# A helical minibinder against a DNA-binding protein

The starting design was an 87-residue minibinder whose two helices lay against a largely helical DNA-binding protein.

Target sequence: MTDVKAIAKEVVKELKRGQSIVVTASDIALMCAYAPDSKPVRDMLADPTFPPCVSLVEGGTRRYLRKDVERWIERKFQDESRLALQTFRA

Starting binder sequence: SEETEELIRVLRQGIRNTRILLAFARFRARMVALKIRQIEAKGRRSRKDRRDYRDLKAAQAYLAGYIELLERKLRRIQRVLRALAAS

Predicted starting complex, target first:
């Protein structure tokens, strides 16, 4: 019926677009399930512990290394989970 | 073939990445739900509680839609990978 390889190529094309080595603030918002340009996103990007910007073009959109952001987010969520469990009592 | 092996590799990476995003989104949804329940359990709600409740309900709705989107994406990638591996 439909060429499976052609379908796979289309899906791979979409995935490669979403697997960039660098990410923008909008990408980061989606990674954390926040609305773009929301206060939580702005606070996150302003956090002194957040990974440094790696933009190569001055004045352009700020860009960050995906792996650095993913590691920071994972660590942050683990801290939030631990604190939530400590304050919640059955 | 070499082309097919590359497609399979990228599809598997997509599954792994989508699962990571789902884990983060599901964790956020659980935390939002807990905070909502804490406010709902109160006999009286302050002005801050009412503002937080409104924001939390909006976040909950956004997260539900985002999780559904990611779940559909994951199922689509998995179906394509299975079909490709079987061909």
């Amino acid at each position: 019926m439909t060429d499976v390889k052609a379908i796979a190529k289309e899906v791979v094309k979409e995935l490669k677009r979403g697997q960039s080595i660098v990410v923008t603030a909008s990408d980061i918002a989606l990674m954390c399930a926040y609305a773009p340009d929301s206060k939580p996103v702005r606070d996150m990007l302003a956090d002194p512990t957040f990974p440094p910007c790696v933009s190569l073009v001055e004045g352009g959109t700020r860009r960050y290394l995906r792996k650095d952001v993913e590691r920071w987010i994972e660590r942050k969520f683990q801290d939030e989970s631990r604190l939530a469990l400590q304050t919640f009592r059955a | 073939s070499e082309e097919t092996e590359e497609l399979i590799r990228v599809l598997r990476q997509g599954i792994r990445n989508t699962r990571i995003l789902l884990a983060f989104a599901r964790f956020r949804a659980r935390m939002v739900a807990l905070k909502i329940r804490q406010i709902e359990a109160k006999g009286r709600r302050s002005r801050k509680d009412r503002r937080d409740y409104r924001d939390l309900k909006a976040a909950q709705a956004y997260l539900a839609g985002y999780i559904e989107l990611l779940e559909r994406k994951l199922r689509r990638i998995q179906r394509v990978l299975r079909a490709l591996a079987a061909s």

At one end of the interface, binder Leu7, Val10, Leu11, Ile77, Val80 and Leu84 covered the target's helical face around Ala8, Val12 and Leu15. Farther along, binder Tyr62, Leu63 and Tyr66 met target Leu30 and the loop beginning at Ala33, while binder Phe24, Phe27 and Arg28 rested against the target helix bearing Phe77.

All structures and outcomes described here are model-based predictions, untested by experiment. Each mutant was made from, and compared with, the best design up to that point, called the baseline.

## 1. Y66R

With Y66R, binding was expected to stay level with the baseline. Tyr66, in the binder's second helix, had hydrogen-bonded to the backbone of target Leu30 and leaned on Leu30 and Ala33. Arginine, a long hydrogen-bond donor, kept the bond but lost the packing. Elsewhere, binder Ile20 reached target Glu74, while binder Arg28 lost its polar links to target Tyr34 and Glu80. The substitution was not retained.

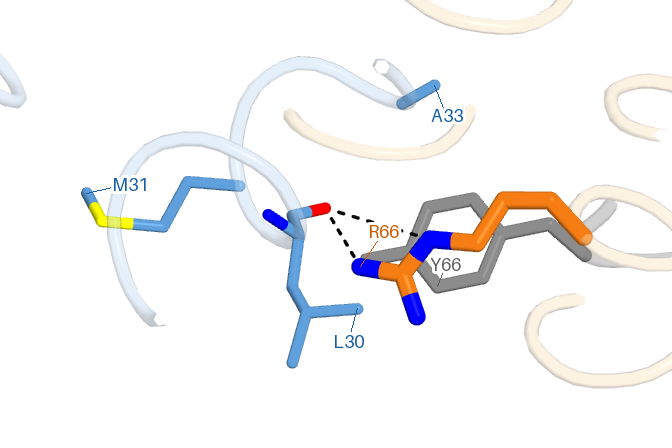
Y66R beside target Leu30, Met31 and Ala33, with the old side chain in gray, the new one in orange and target residues in blue. Here and below, any dashes link polar atoms that lie close in one sampled model; the discussion ignores those that don't recur across predictions.

## 2. R82A

R82A left predicted binding essentially unchanged and was set aside. Arg82, late in the binder's second helix, had no consistent contact with the target, which may explain the tolerance. The mutant could not be placed reliably on the target, however, so this reading was tentative.

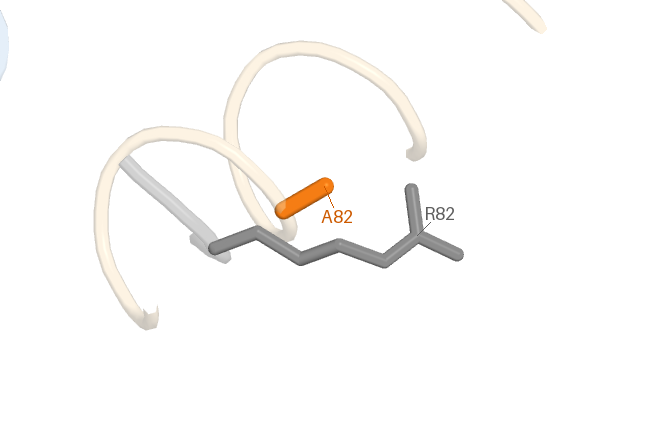
R82A, with no target residue near enough to be drawn.

## 3. R28Y

Mutant R28Y showed diminished binding in the model and was dropped. Arg28, in the binder's first helix, had formed a salt bridge with target Glu80, hydrogen-bonded to Tyr34 and lain against Tyr34 and Phe77. The mutant's position was uncertain, but tyrosine cannot supply the positive charge that Glu80 probably favored.

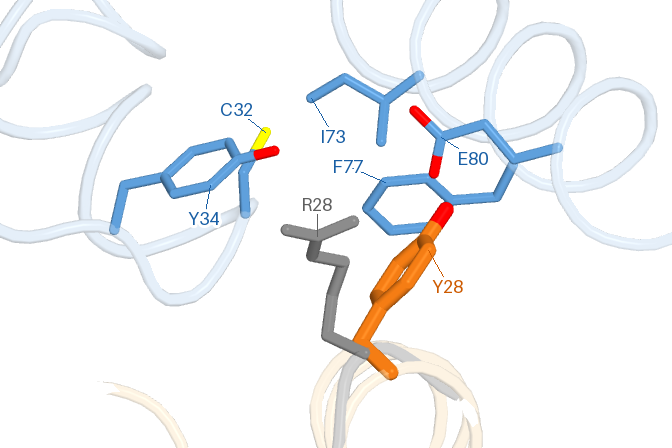
R28Y overlaid on the earlier design's pose, near target Tyr34, Phe77 and Glu80.

## 4. Y66H

With Y66H, binding was expected to match the baseline, which stayed in place. Histidine only grazed target Leu30 and Ala33 and lacked tyrosine's hydrogen bond to the Leu30 backbone. The contacts did not explain why this loss cost so little.

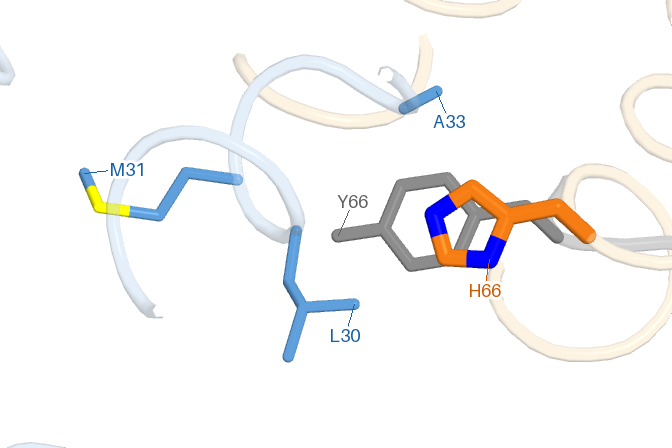
Y66H beside target Leu30, Met31 and Ala33.

## 5. L11K

L11K weakened predicted binding and was discarded. Leu11, in the binder's first helix, had nestled against target Val11 and Val12. No dependable arrangement emerged for the mutant. Lysine would plausibly suit this spot poorly, since valines offer nothing to compensate a charge taken out of water.

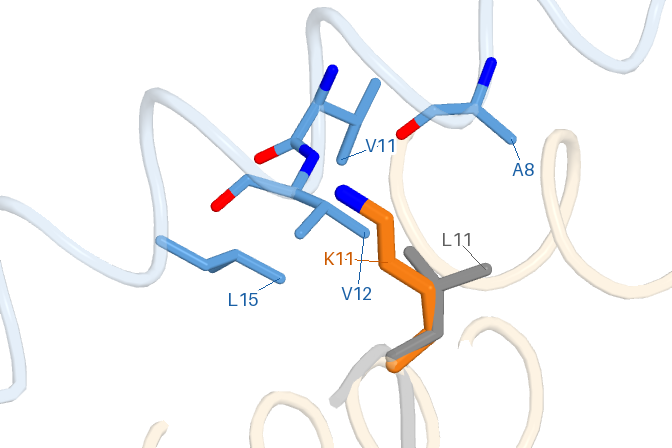
L11K overlaid on the earlier design's pose, near target Ala8, Val11, Val12 and Leu15.

## 6. E3A

Mutant E3A had reduced predicted binding and was not kept. Glu3, near the binder's amino terminus, had formed salt bridges with target Lys5 and Lys9. Alanine cannot make such pairs, but with the mutant's placement unresolved, the decline could not be firmly attributed to their loss.

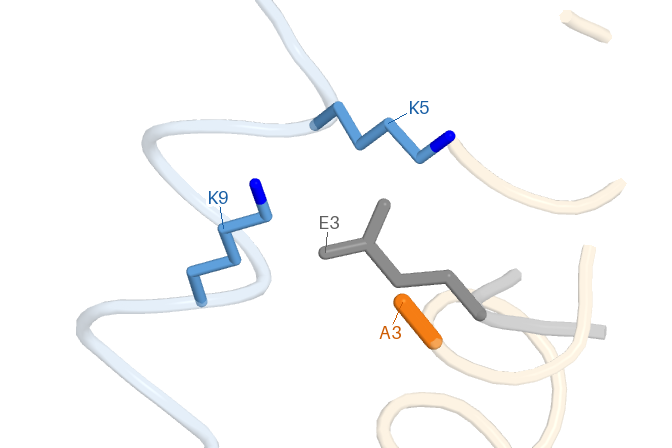
E3A overlaid on the earlier design's pose, near target Lys5 and Lys9.

## 7. Y62F

With Y62F, binding was expected to increase greatly, and this mutant became the baseline. Tyr62, in the binder's second helix, had touched target Ala33, Tyr34 and Ala35 and hydrogen-bonded to the Tyr34 backbone. Phenylalanine gave up that bond and the Ala33 contact, kept its hold on Tyr34 and Ala35, and reached Leu30. Removing the hydroxyl may have let the ring settle better on this mostly nonpolar surface.

The change also spread. Binder Phe24 gained target Ala33 and Glu80, and binder Arg26 met target Phe88. Binder Phe27 left target Phe77 and Ser81, and binder Leu63 left target Ala33.

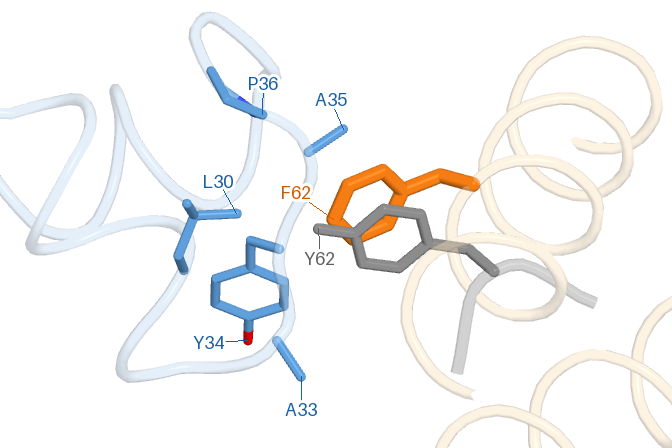
Y62F beside target Leu30, Ala33, Tyr34, Ala35 and Pro36.

## 8. A25L

A25L sharply weakened predicted binding and was rejected. Ala25, in the binder's first helix, had just brushed target Ala33. The mutant's orientation was unclear, but a likely inference is that leucine was too bulky for the space beside the target loop. A lightly contacting residue need not have room to grow.

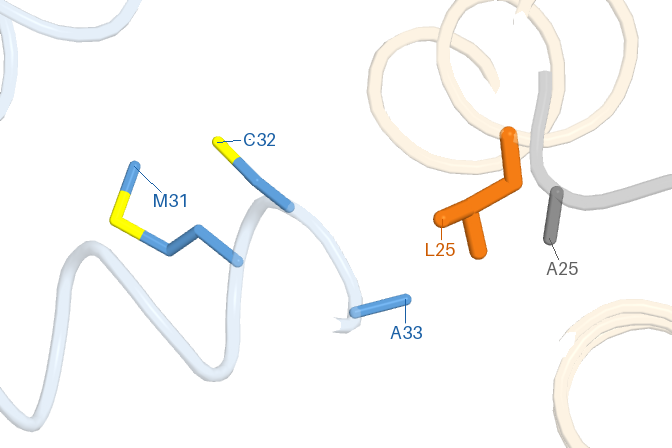
A25L near target Met31, Cys32 and Ala33.

## 9. R28E

Mutant R28E showed greatly diminished binding in the model and was dropped. In this baseline, binder Arg28 hydrogen-bonded to the backbone of target Cys32, paired with Glu80 and lay against Tyr34. Glutamate kept only the Tyr34 contact, and the contacts that binder Phe24 and Arg26 had gained with Y62F disappeared. As with R28Y, losing the positive charge probably hurt, here compounded by an acid facing target Glu80.

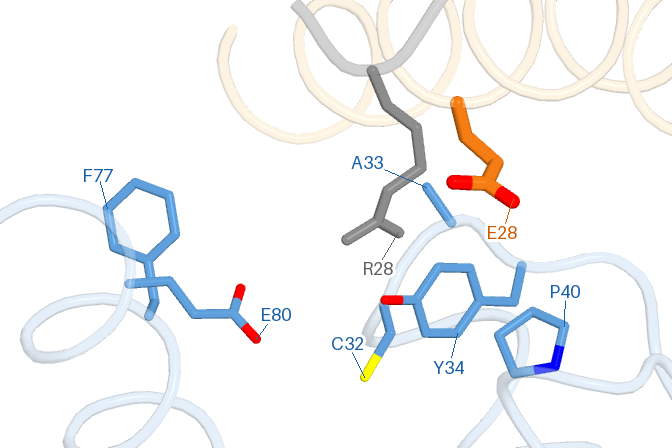
R28E near target Cys32, Tyr34, Phe77 and Glu80.

## 10. Y66N

With Y66N, binding was expected to fall far below the baseline, so tyrosine stayed. The model gave no trustworthy placement for the mutant. Asparagine can donate hydrogen bonds, but it may have been too short to replace tyrosine against target Leu30 and Ala33. The earlier tolerance of histidine, a somewhat larger residue, had come in the starting design.

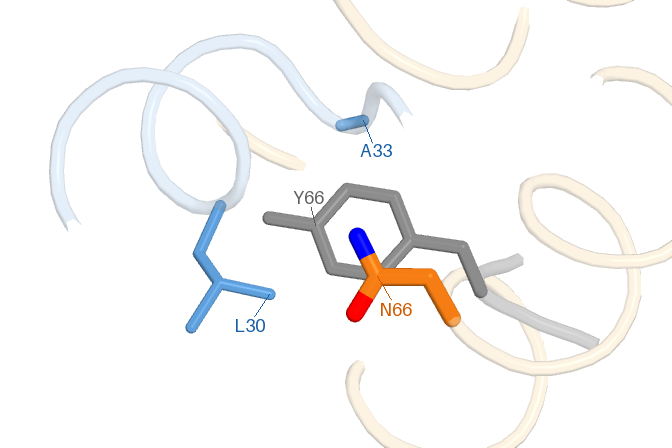
Y66N near target Leu30 and Ala33.

## 11. Y66V

Y66V also severely weakened predicted binding and was discarded, again with the binder's position in doubt. Valine is nonpolar, but it is short, favors helices poorly and has no side-chain donor for the backbone of target Leu30. Together with Y66N, this suggested that neither polarity nor hydrophobicity sufficed in a small side chain here.

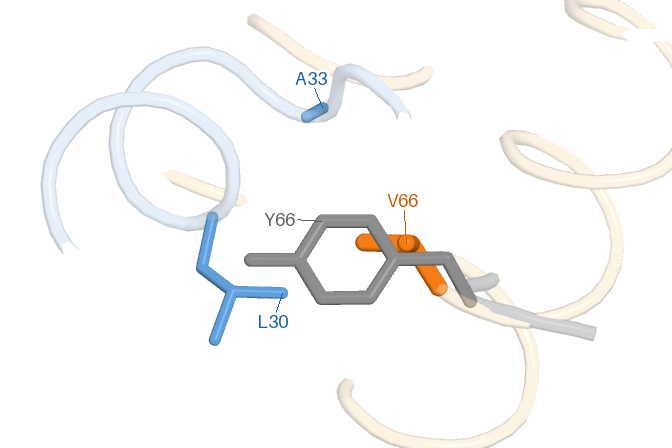
Y66V near target Leu30 and Ala33.

## 12. L7V

Mutant L7V preserved predicted binding without displacing the baseline. Leu7, in the binder's first helix, had touched target Lys5, Lys9 and Val12, whereas valine reached only Val12. Binder Glu3 lost its packing and salt bridge with target Lys5, and binder Val10 gained target Leu15. Nonpolar cover over Val12 was apparently enough.

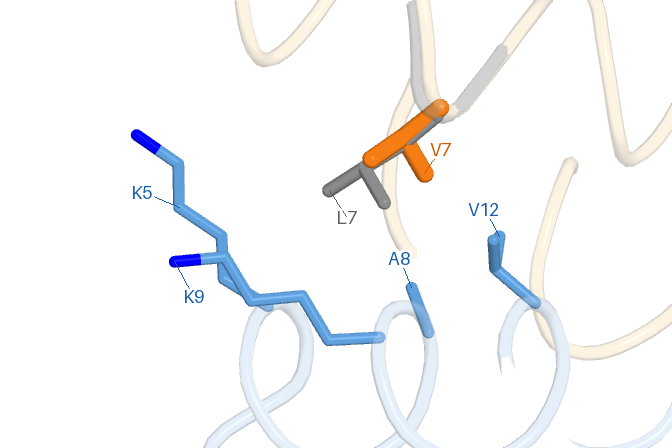
L7V beside target Lys5, Ala8, Lys9 and Val12.

## 13. R54N

With R54N, binding was expected to remain about the same, and the substitution was not adopted. Neither arginine nor asparagine at this position in the binder's second helix made lasting contact with the target. Binder Val10 again picked up target Leu15, with no evident benefit.

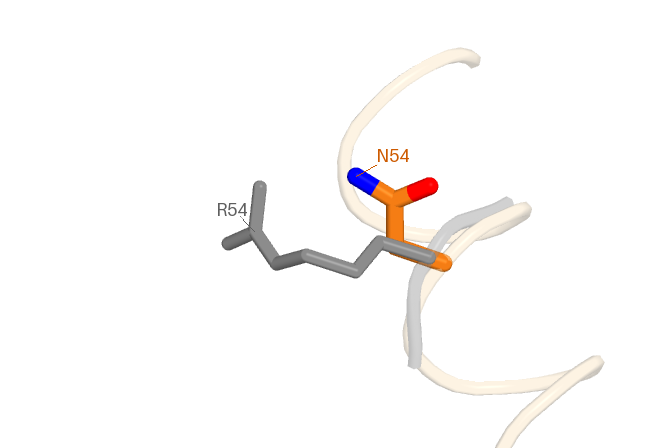
R54N, with no target residue close enough to be shown.

## 14. E3T

E3T left predicted binding unchanged and was set aside. Threonine held no steady contact with the target, so the salt bridges to Lys5 and Lys9 were gone, while binder Val10 gained target Leu15. Those charge pairs thus appeared dispensable in this baseline. The contacts did not reveal why E3A had fared worse, though it was made in a different background.

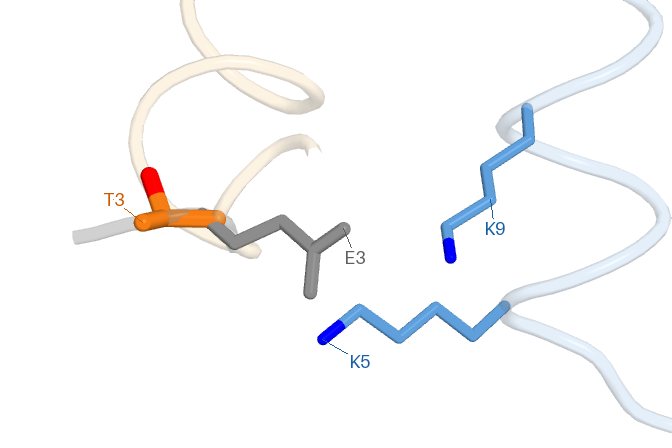
E3T near target Lys5 and Lys9.

## 15. Y66R

Mutant Y66R, now made alongside Phe62, had diminished predicted binding and was dropped. Arginine kept the backbone hydrogen bond and the packing with target Leu30, but lost Ala33. Binder Phe24 also left target Ala33, while binder Arg28 and Leu63 came into contact with it. A substitution that had been neutral in the starting design was now costly, perhaps because the arrangement around Phe62 relied more on the tyrosine ring.

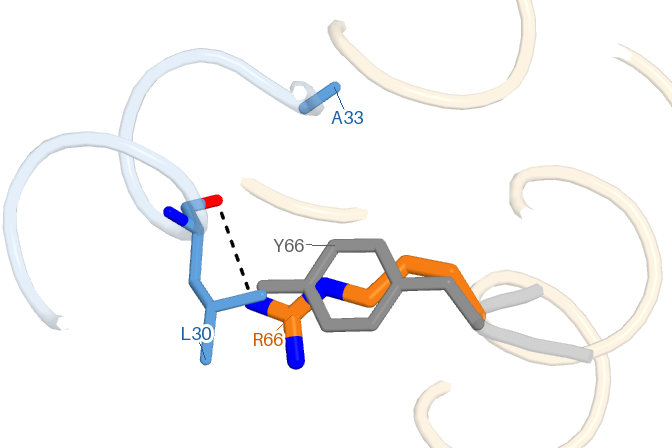
Y66R beside target Leu30 and Ala33.

## 16. F24R

With F24R, binding was expected to increase, and the mutant became the baseline, carrying Y62F/F24R. Phe24, in the binder's first helix, had lain against target Cys32, Ala33, Phe77 and Glu80. Arginine rested against Ile73 and Phe77, hydrogen-bonded to the Met31 backbone and formed a salt bridge with Glu70. It probably suited this mixed site because its hydrocarbon stem could pack while its charged tip reached polar partners unavailable to phenylalanine.

Nearby, binder Leu21 gained target Met31. Binder Phe27 moved from target Leu83 and Phe88 back to Phe77 and Ser81, and binder Arg26 left target Phe88.

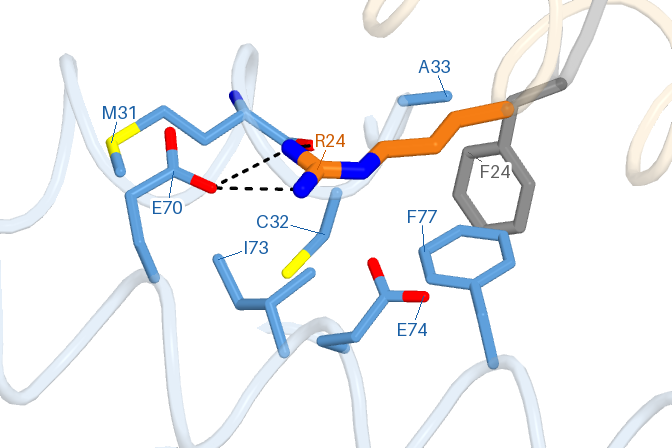
F24R among target Met31, Cys32, Ala33, Glu70, Ile73 and Phe77.

## 17. Q38R

Q38R made no appreciable difference to predicted binding and was not retained. Glutamine and arginine at this position in the binder's first helix both leaned on target Phe88. The added charge found no salt-bridge partner, and either long side chain seemed adequate.

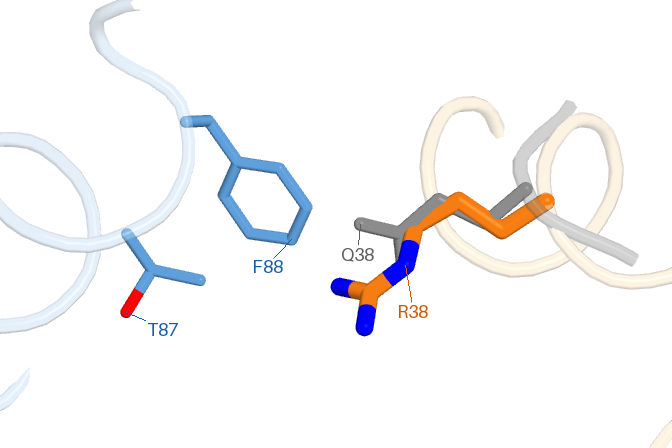
Q38R near target Thr87 and Phe88.

## 18. F62H

Mutant F62H showed a steep drop in predicted binding and was rejected. Binder Phe62 had spanned target Leu30, Tyr34, Ala35 and Pro36, but histidine touched only Ala35. Binder Arg24 also lost its salt bridge to target Glu70, and binder Arg28 its contact with target Phe77. Like the comparison with tyrosine, this pointed to a preference for a large, wholly nonpolar ring.

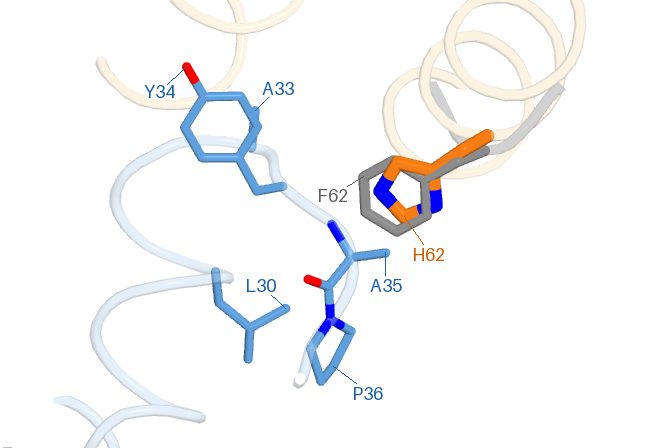
F62H beside target Leu30, Ala33, Tyr34, Ala35 and Pro36.

## 19. V10A

With V10A, binding was expected to hold level, and the baseline stood. Val10, in the binder's first helix, had touched target Val12, Leu15 and Lys16, while alanine kept only Val12. As with L7V, a smaller nonpolar side chain seemed sufficient so long as it reached Val12.

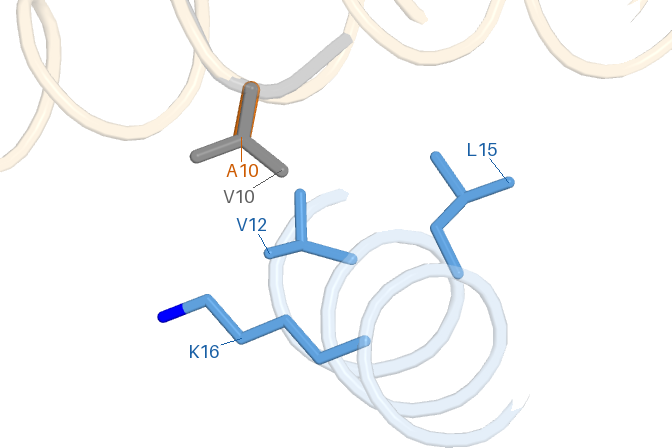
V10A near target Val12, Leu15 and Lys16.

## The resulting design and what the target favors

The best design overall was Y62F/F24R, predicted to bind far better than the start and modelled with a confident interface.

Final binder sequence: SEETEELIRVLRQGIRNTRILLARARFRARMVALKIRQIEAKGRRSRKDRRDYRDLKAAQAFLAGYIELLERKLRRIQRVLRALAAS

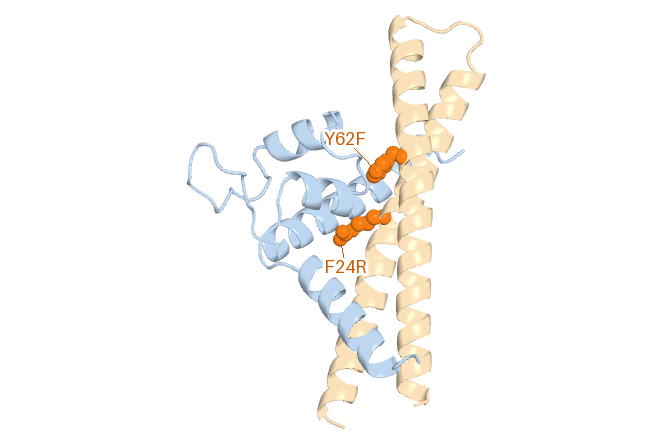
The whole final complex, with the target in pale blue, the binder in pale orange and the side chains that differ from the start as orange spheres.

The predictions placed the most sensitive part of the interface around target Leu30 to Pro36 and the neighboring helix. There they favored phenylalanine at binder position 62, over the more polar tyrosine or histidine, and tyrosine at 66, able both to pack and to reach the Leu30 backbone. They also favored arginines at binder positions 24 and 28, each combining nonpolar contact, a backbone hydrogen bond and a salt bridge, to target Glu70 and Glu80 respectively.

On the target's Val11 and Val12 patch, the predictions favored leucine at binder position 11, while positions 7 and 10 each tolerated a smaller nonpolar residue. Binder positions 38, 54 and, less certainly, 82 were indifferent to the substitutions tried, and position 3 gave mixed results.

The changes to avoid in the binder, according to the predictions, were added bulk at 25, lysine at 11, loss or reversal of the charge at 28, histidine at 62 and, with Phe62 in place, short side chains or arginine at 66.